# Designing a minibinder against a DUF202 protein

The target was a DUF202 domain-containing protein from Luteitalea sp., or possibly one domain of it, and the starting design was a 72-residue minibinder.

Target: MNRTLLLFWLRRFAIIFVSAGLGLGLVERAQQGSAASYASVVAWSALAAGVAASLATYWAYKRSCALPPRSSDGKS

Starting design: SLEHAMKQMKVATEALPGFVYLGLLWDAVEEAKDMGASPEAVRRGRESIFEAYIEFAIKMVKKAEAVRAANQ

Structure prediction before any mutation:
Amino acid sequence: MNRTLLLFWLRRFAIIFVSAGLGLGLVERAQQGSAASYASVVAWSALAAGVAASLATYWAYKRSCALPPRSSDGKS
Amino acid sequence: SLEHAMKQMKVATEALPGFVYLGLLWDAVEEAKDMGASPEAVRRGRESIFEAYIEFAIKMVKKAEAVRAANQ
């Protein structure tokens, strides 16, 4: 796996995981109080973050592959 | 009860996509920073997303608390 692509994916995953994990954690605590179990919060947050990060990384990759029609026009 | 569990699940299924979307917005601001956006523009974007996150989190927490209170 390309290190640069992995680093971008990991950053996206981390950001989305923190966002979803904190948000769902707050909701779980509000629903269950002191009895809250965060295992399902972590599981769902990781799943959603993994899917979202993978789609965002794929989309960014397709944009870079689809865009460069200008190489033949320019001398640089 | 089953009805209570279904109401809690409904709240969670509304919350998850919203928090994922806000995370994606934050990632977009970080990409803008990497592409050379001014520090002030990055800060404004972060602050706007943070405010939206807090508003959404409060909304979802209030819904969750209402469901819990109805069970008591």

The binder laid two helices against a largely helical site. On its first helix, L16, F19, V20 and L24 met a greasy stretch of the target, flanked by Q8 bonding to target Q31 and Q32 at one end and D27, E31 and D34 pairing with target R11 and R12 at the other. Its second helix contributed Y53, V61 and A64.

All structures and outcomes here were computed, and none was confirmed by experiment. Each step made a few swaps in the best design so far, called the parent.

Step 1. V20F and L22Y changed a valine resting on target I16 and a leucine grazing target S19. The pair was predicted to bind much more loosely. F20 reached target A48 and A52 as well, but binder Q8 lost its hydrogen bonds to target Q31. The bulkier ring may have nudged the helix out of place.

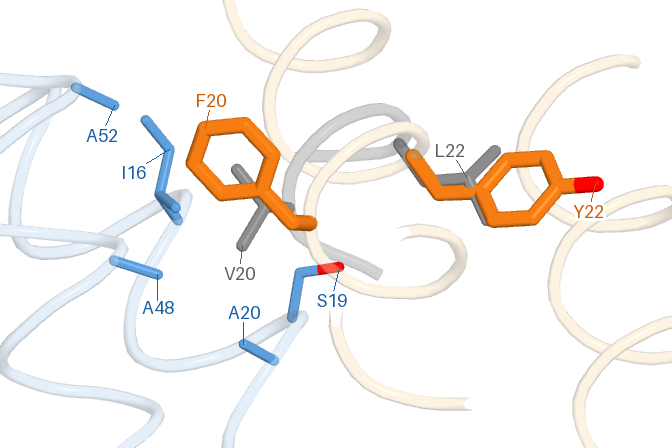
V20F and L22Y near target I16, S19, A48 and A52, with old side chains gray, new ones orange and target residues blue. The close-ups each come from a single predicted structure, whose polar contacts are dashed; the text goes by what most predictions agree on, which may be fewer bonds.

Step 2. A12K replaced an alanine skimming target L24 and Q31, and Y53W a tyrosine bonded to the backbone of target S19 and G23. With both introduced, predicted binding improved, making this the parent. K12 formed a salt bridge with target E28, while W53 bonded to target S19 and covered L22, G23 and L26. Either the charge pair or the broader ring could explain the gain.

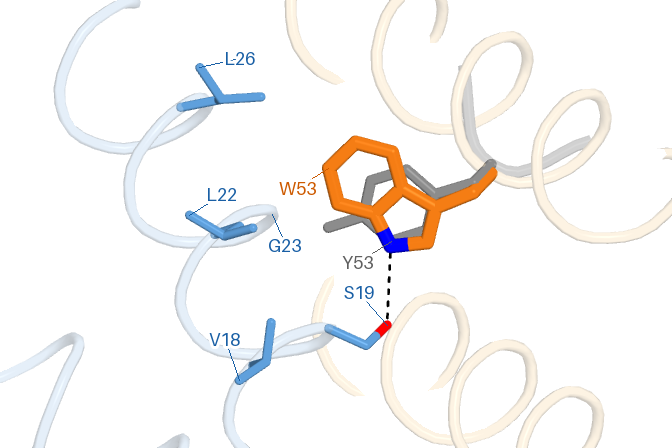
Y53W beside target S19, L22, G23 and L26.

Step 3. D27Q altered an aspartate paired with target R11 and R12, and I58T a second-helix residue with no lasting target contact. Versus the parent, this was probably the weaker binder. Q27 still leaned on target R12 but formed no salt bridges, and T58 stayed off the interface. Lost charge pairing or a less stable binder could have been responsible.

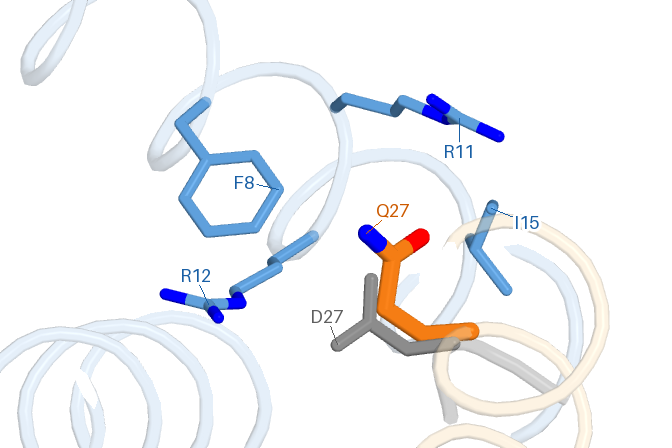
D27Q beside target R11 and R12.

Step 4. V20A shortened the side chain against target I16, and M60Q replaced a methionine at the fringe of target V27. Computed binding went down. A20 only brushed target I16 and A48, and Q60 remained peripheral, suggesting that alanine left a hydrophobic space underfilled.

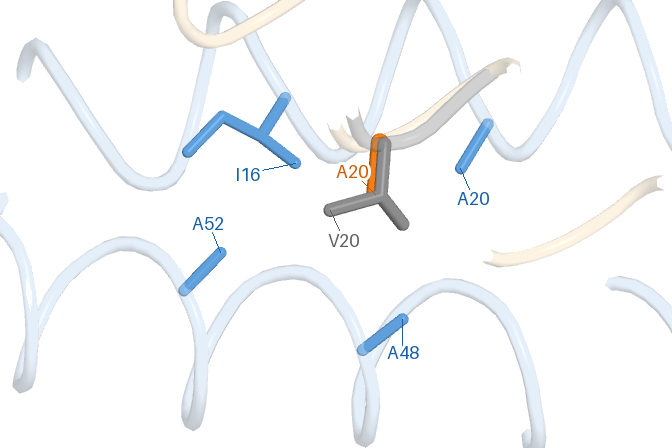
V20A with target I16, A20, A48 and A52.

Step 5. L2P changed a residue clear of the target, while D27Q again removed the acid facing target R11 and R12. The predicted effect was favorable, and this became the parent. P2 made no contact, and Q27 behaved as before, so the contacts do not explain the gain. Those salt bridges seemed dispensable, casting suspicion on I58T in step 3.

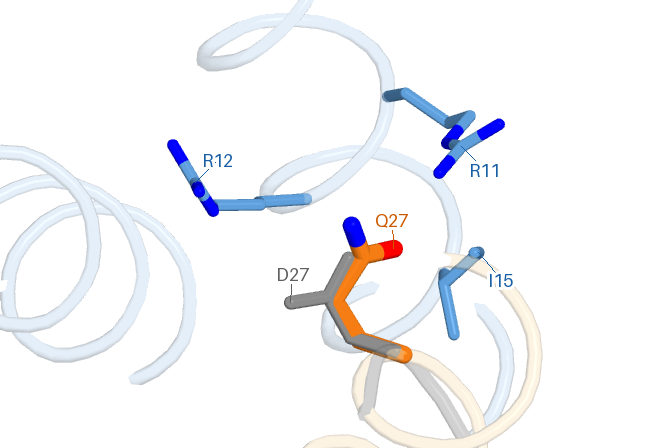
D27Q with target R11, R12 and I15.

Step 6. K12Y replaced the lysine paired with target E28, and A64K an alanine tucked against target A30 and Q31. The swaps were predicted to make the binder far inferior to the parent. Y12 reached target L24 and W44 and hydrogen-bonded to E28, while K64 bonded to target Q31. The new contacts apparently did not repay losing the salt bridge and binder Q8's backbone bond to target Q31.

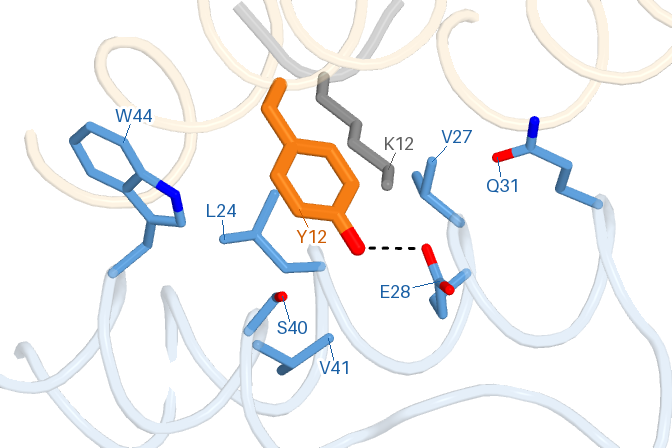
K12Y among target L24, E28, Q31 and W44.

Step 7. E30Q neutralized a glutamate hovering near target R11 and I15, and A64E enlarged the alanine against target A30 and Q31. The model had this variant binding much more loosely. Q30 stayed marginal, and E64 added a hydrogen bond to target Q31. Removing negative charge near the arginine, or adding it near target E28, might have hurt, though no lost contact showed why.

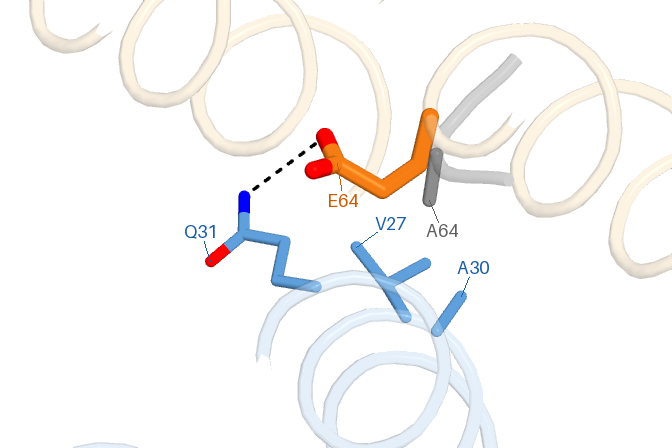
A64E beside target V27, A30 and Q31.

Step 8. A5E and I49V changed residues away from the target, and W26F shrank a ring lying on target I15. Once all three were introduced, expected binding improved, and they were carried forward. F26 only grazed target I15, and E5 and V49 stayed out of contact. The benefit may have lain within the binder itself, since the interface offered no explanation.

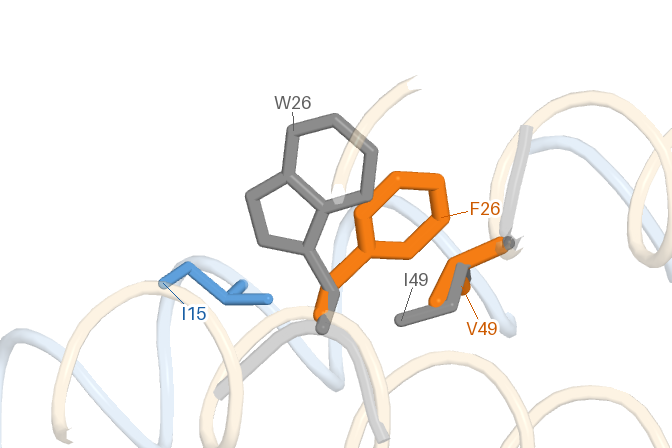
W26F and I49V, with target I15.

Step 9. K12W replaced the partner of target E28, while E30L and M60I changed residues skirting target R11 and V27, respectively. This was probably a weaker binder than the parent. W12 spread across target L24, E28, S40, V41 and W44, and L30 and I60 settled against their target neighbors. As in step 6, an aromatic ring seemed a poor trade for the salt bridge.

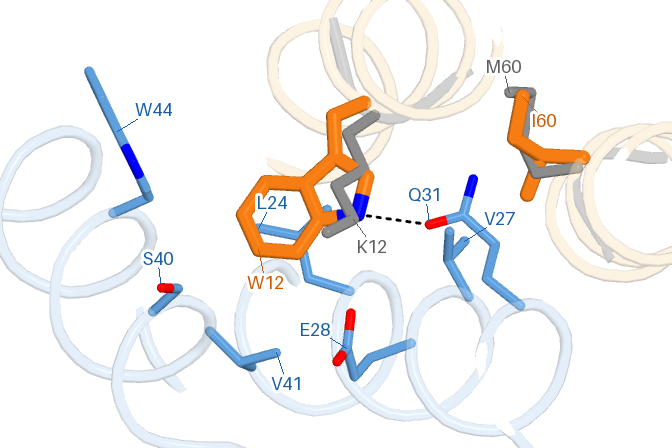
K12W and M60I with target L24, V27, E28 and W44.

Step 10. V11T changed a valine skimming target V27 and Q31, D34E an acid paired with target R11, and R68N an arginine loosely beside target R29 through G33. Predicted binding stayed about level, and the parent was retained. T11 remained marginal, E34 kept the salt bridge, and N68 bonded to the backbone of target A30 and Q31. Such edge bonds may gain little over bonds to water.

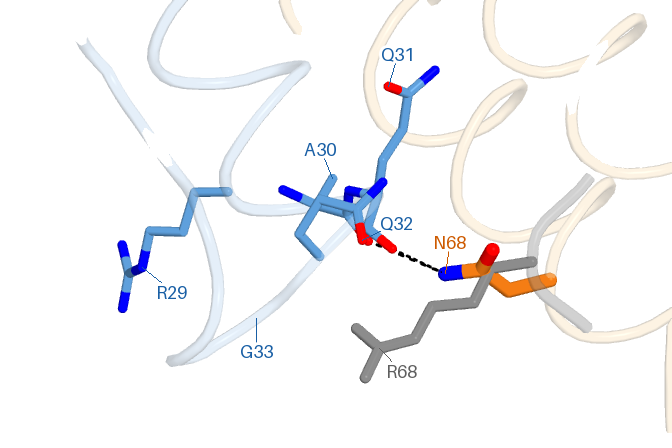
R68N beside target A30, Q31 and Q32.

Step 11. L16I reshaped a leucine nestled among target L24, W44 and A48, and E31K reversed the charge facing target R12. The computed effect was strongly unfavorable. I16 no longer reached target A48, and K31 lost the salt bridge, although binder E30 picked up target R11. Both poorer filling and repulsion from the arginines were plausible causes.

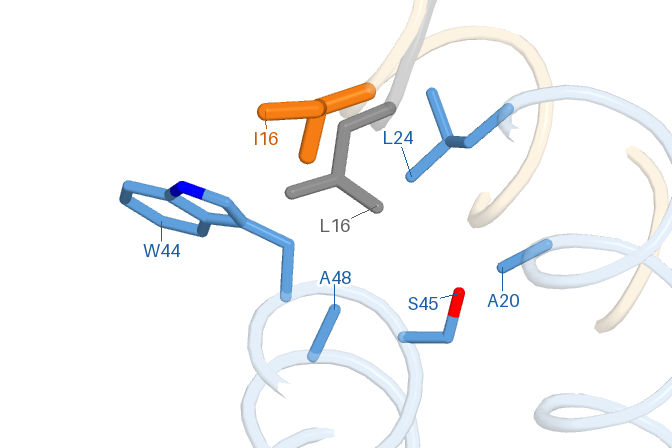
L16I among target L24, W44 and A48.

Step 12. L16V trimmed the same leucine, F19Y added a hydroxyl to the ring over target A20 and G23, and R68N again changed the arginine near target Q31. The result was presumably inferior to the parent as a binder. Y19 preserved its contacts and N68 repeated its backbone bonds, but V16 held only target L24. Losing target W44 and A48 was the likeliest cost.

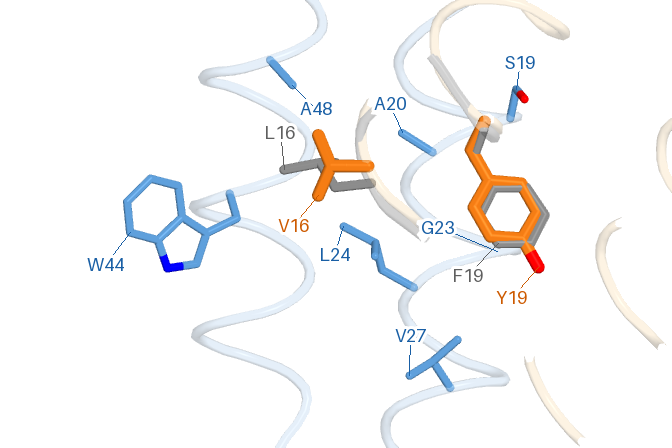
F19Y and L16V with target A20, G23, L24, W44 and A48.

Step 13. L16M changed the leucine against target L24, W44 and A48, and F19N the ring over target A20 and G23. The variant was modelled as binding more loosely. Both new residues kept the same neighbors, but binder W53 slipped off target G23 and L26. The phenylalanine may have helped support that tryptophan.

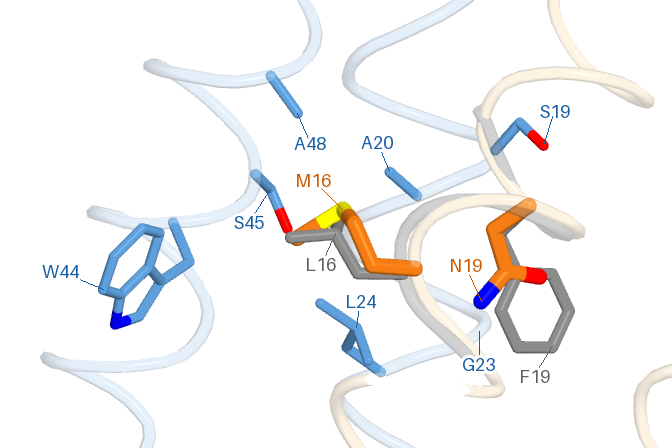
L16M and F19N with target A20, G23, L24 and W44.

Step 14. E31W replaced the acid paired with target R12, and W53N the ring covering target L22, G23 and L26. With both in place, predicted binding weakened sharply. W31 found no stable partner, and N53 merely brushed target S19. Giving up a charge pair and a broad hydrophobic contact together probably accounted for the drop.

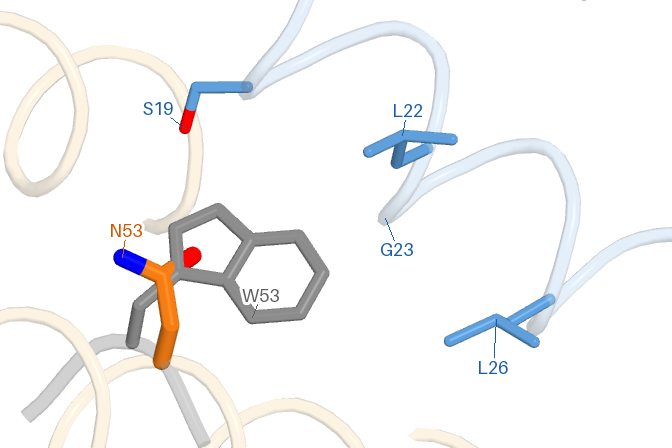
W53N facing target S19, L22, G23 and L26.

Step 15. F26Y changed the ring grazing target I15, E31Y the partner of target R12, and A64S the alanine against target A30 and Q31. Against the parent, this was likely the weaker binder. Y26 sat more firmly on target I15, but Y31 lost the salt bridge and S64 let go of target Q31. A new pairing of binder E30 with target R11 apparently could not compensate.

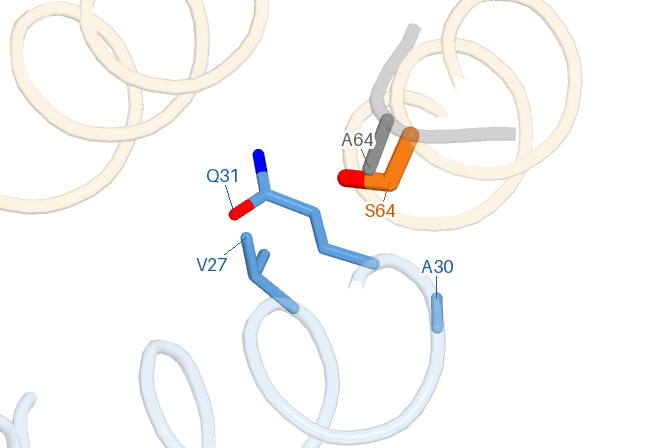
A64S beside target V27, A30 and Q31.

Step 16. V20R put a charge where valine met target I16, and F26S removed the ring near target I15. Computed binding fell steeply. R20 left target I16 for A48 and A52, while S26 remained marginal. A long, charged side chain probably suited this nonpolar patch poorly.

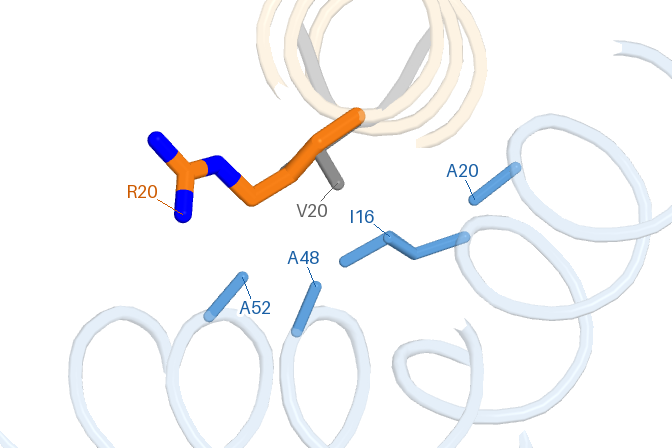
V20R among target I16, A48 and A52.

Step 17. L16M again replaced the leucine among target L24, W44 and A48, this time with E31L at the acid facing target R12. The predicted effect was unfavorable. M16 kept all those neighbors, whereas L31 lost touch with the target. The missing salt bridge was the visible cost, though methionine may also have fitted less well.

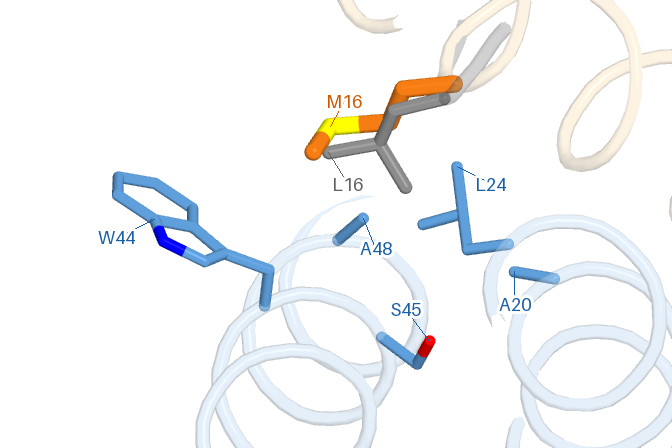
L16M among target L24, W44 and A48.

Step 18. F19M replaced the ring over target A20 and G23, G23M a binder glycine close to target I15, I16 and S19, and E31W the partner of target R12. The variant appeared far inferior in predicted binding, but it could not be placed reliably, leaving its contacts unknown. One possibility was that methionine crowded the space glycine had left open.

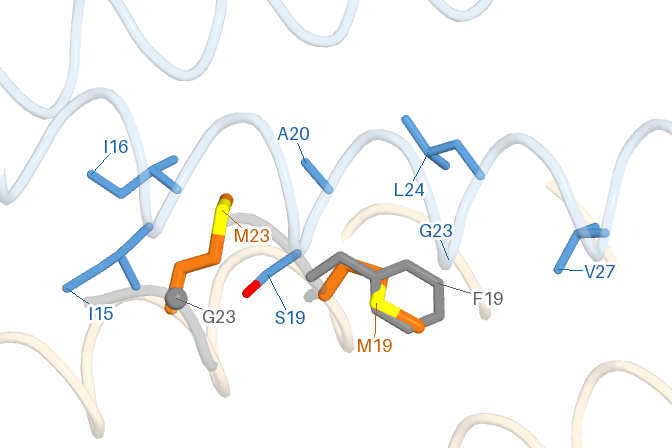
F19M and G23M with target I15, I16, S19, A20 and G23.

Step 19. V11Y enlarged the valine skimming target V27 and Q31, and V20I the one resting on target I16. The pair was predicted to bind much more loosely. Y11 bonded to target Q31, but binder Q8 lost its backbone bond to that residue and binder K12 lost contact with it. I20 moved from target I16 to A48. Extra bulk at either position may have shifted the helix.

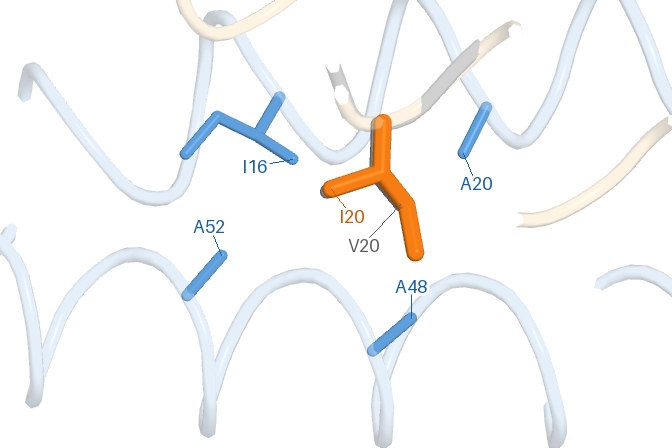
V20I with target I16, A20, A48 and A52.

The best design came from step 8 and carried L2P, A5E, A12K, W26F, D27Q, I49V and Y53W. It was predicted to bind far better than the start, with a confidently modelled interface.

Final design: SPEHEMKQMKVKTEALPGFVYLGLLFQAVEEAKDMGASPEAVRRGRESVFEAWIEFAIKMVKKAEAVRAANQ

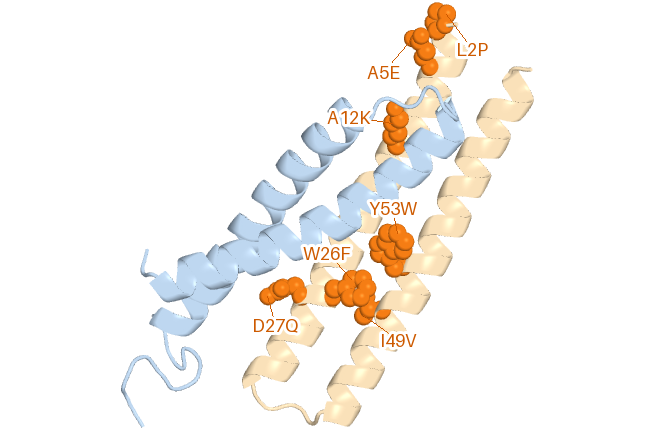
The final complex, with the target pale blue, the binder pale orange and side chains that differ from the start as orange spheres.

What does this target want? Swaps always came in groups, so preferences at single positions are inferences. The predictions favor a snug hydrophobic center: binder L16 against target L24, W44 and A48, F19 over target A20 and G23, V20 and L24 on target I16, and W53 and V61 at target L26. Valine appeared to be the right size at position 20, where every larger or smaller replacement came in a lower-ranked design.

Around that center, they favor complementary charges: binder K12 for target E28, E31 for target R12, and either acid at position 34 for target R11. Position 27 could do without its charge. Near target Q31, they favor keeping binder Q8's backbone bond and a small alanine at position 64.

The changes to avoid, by these predictions, are an aromatic ring at binder position 12, removing the acid at 31, shortening the side chains at 16 or 53, and adding bulk or charge at 20 or 64. Extra contacts repeatedly failed to raise predicted binding when they displaced existing ones.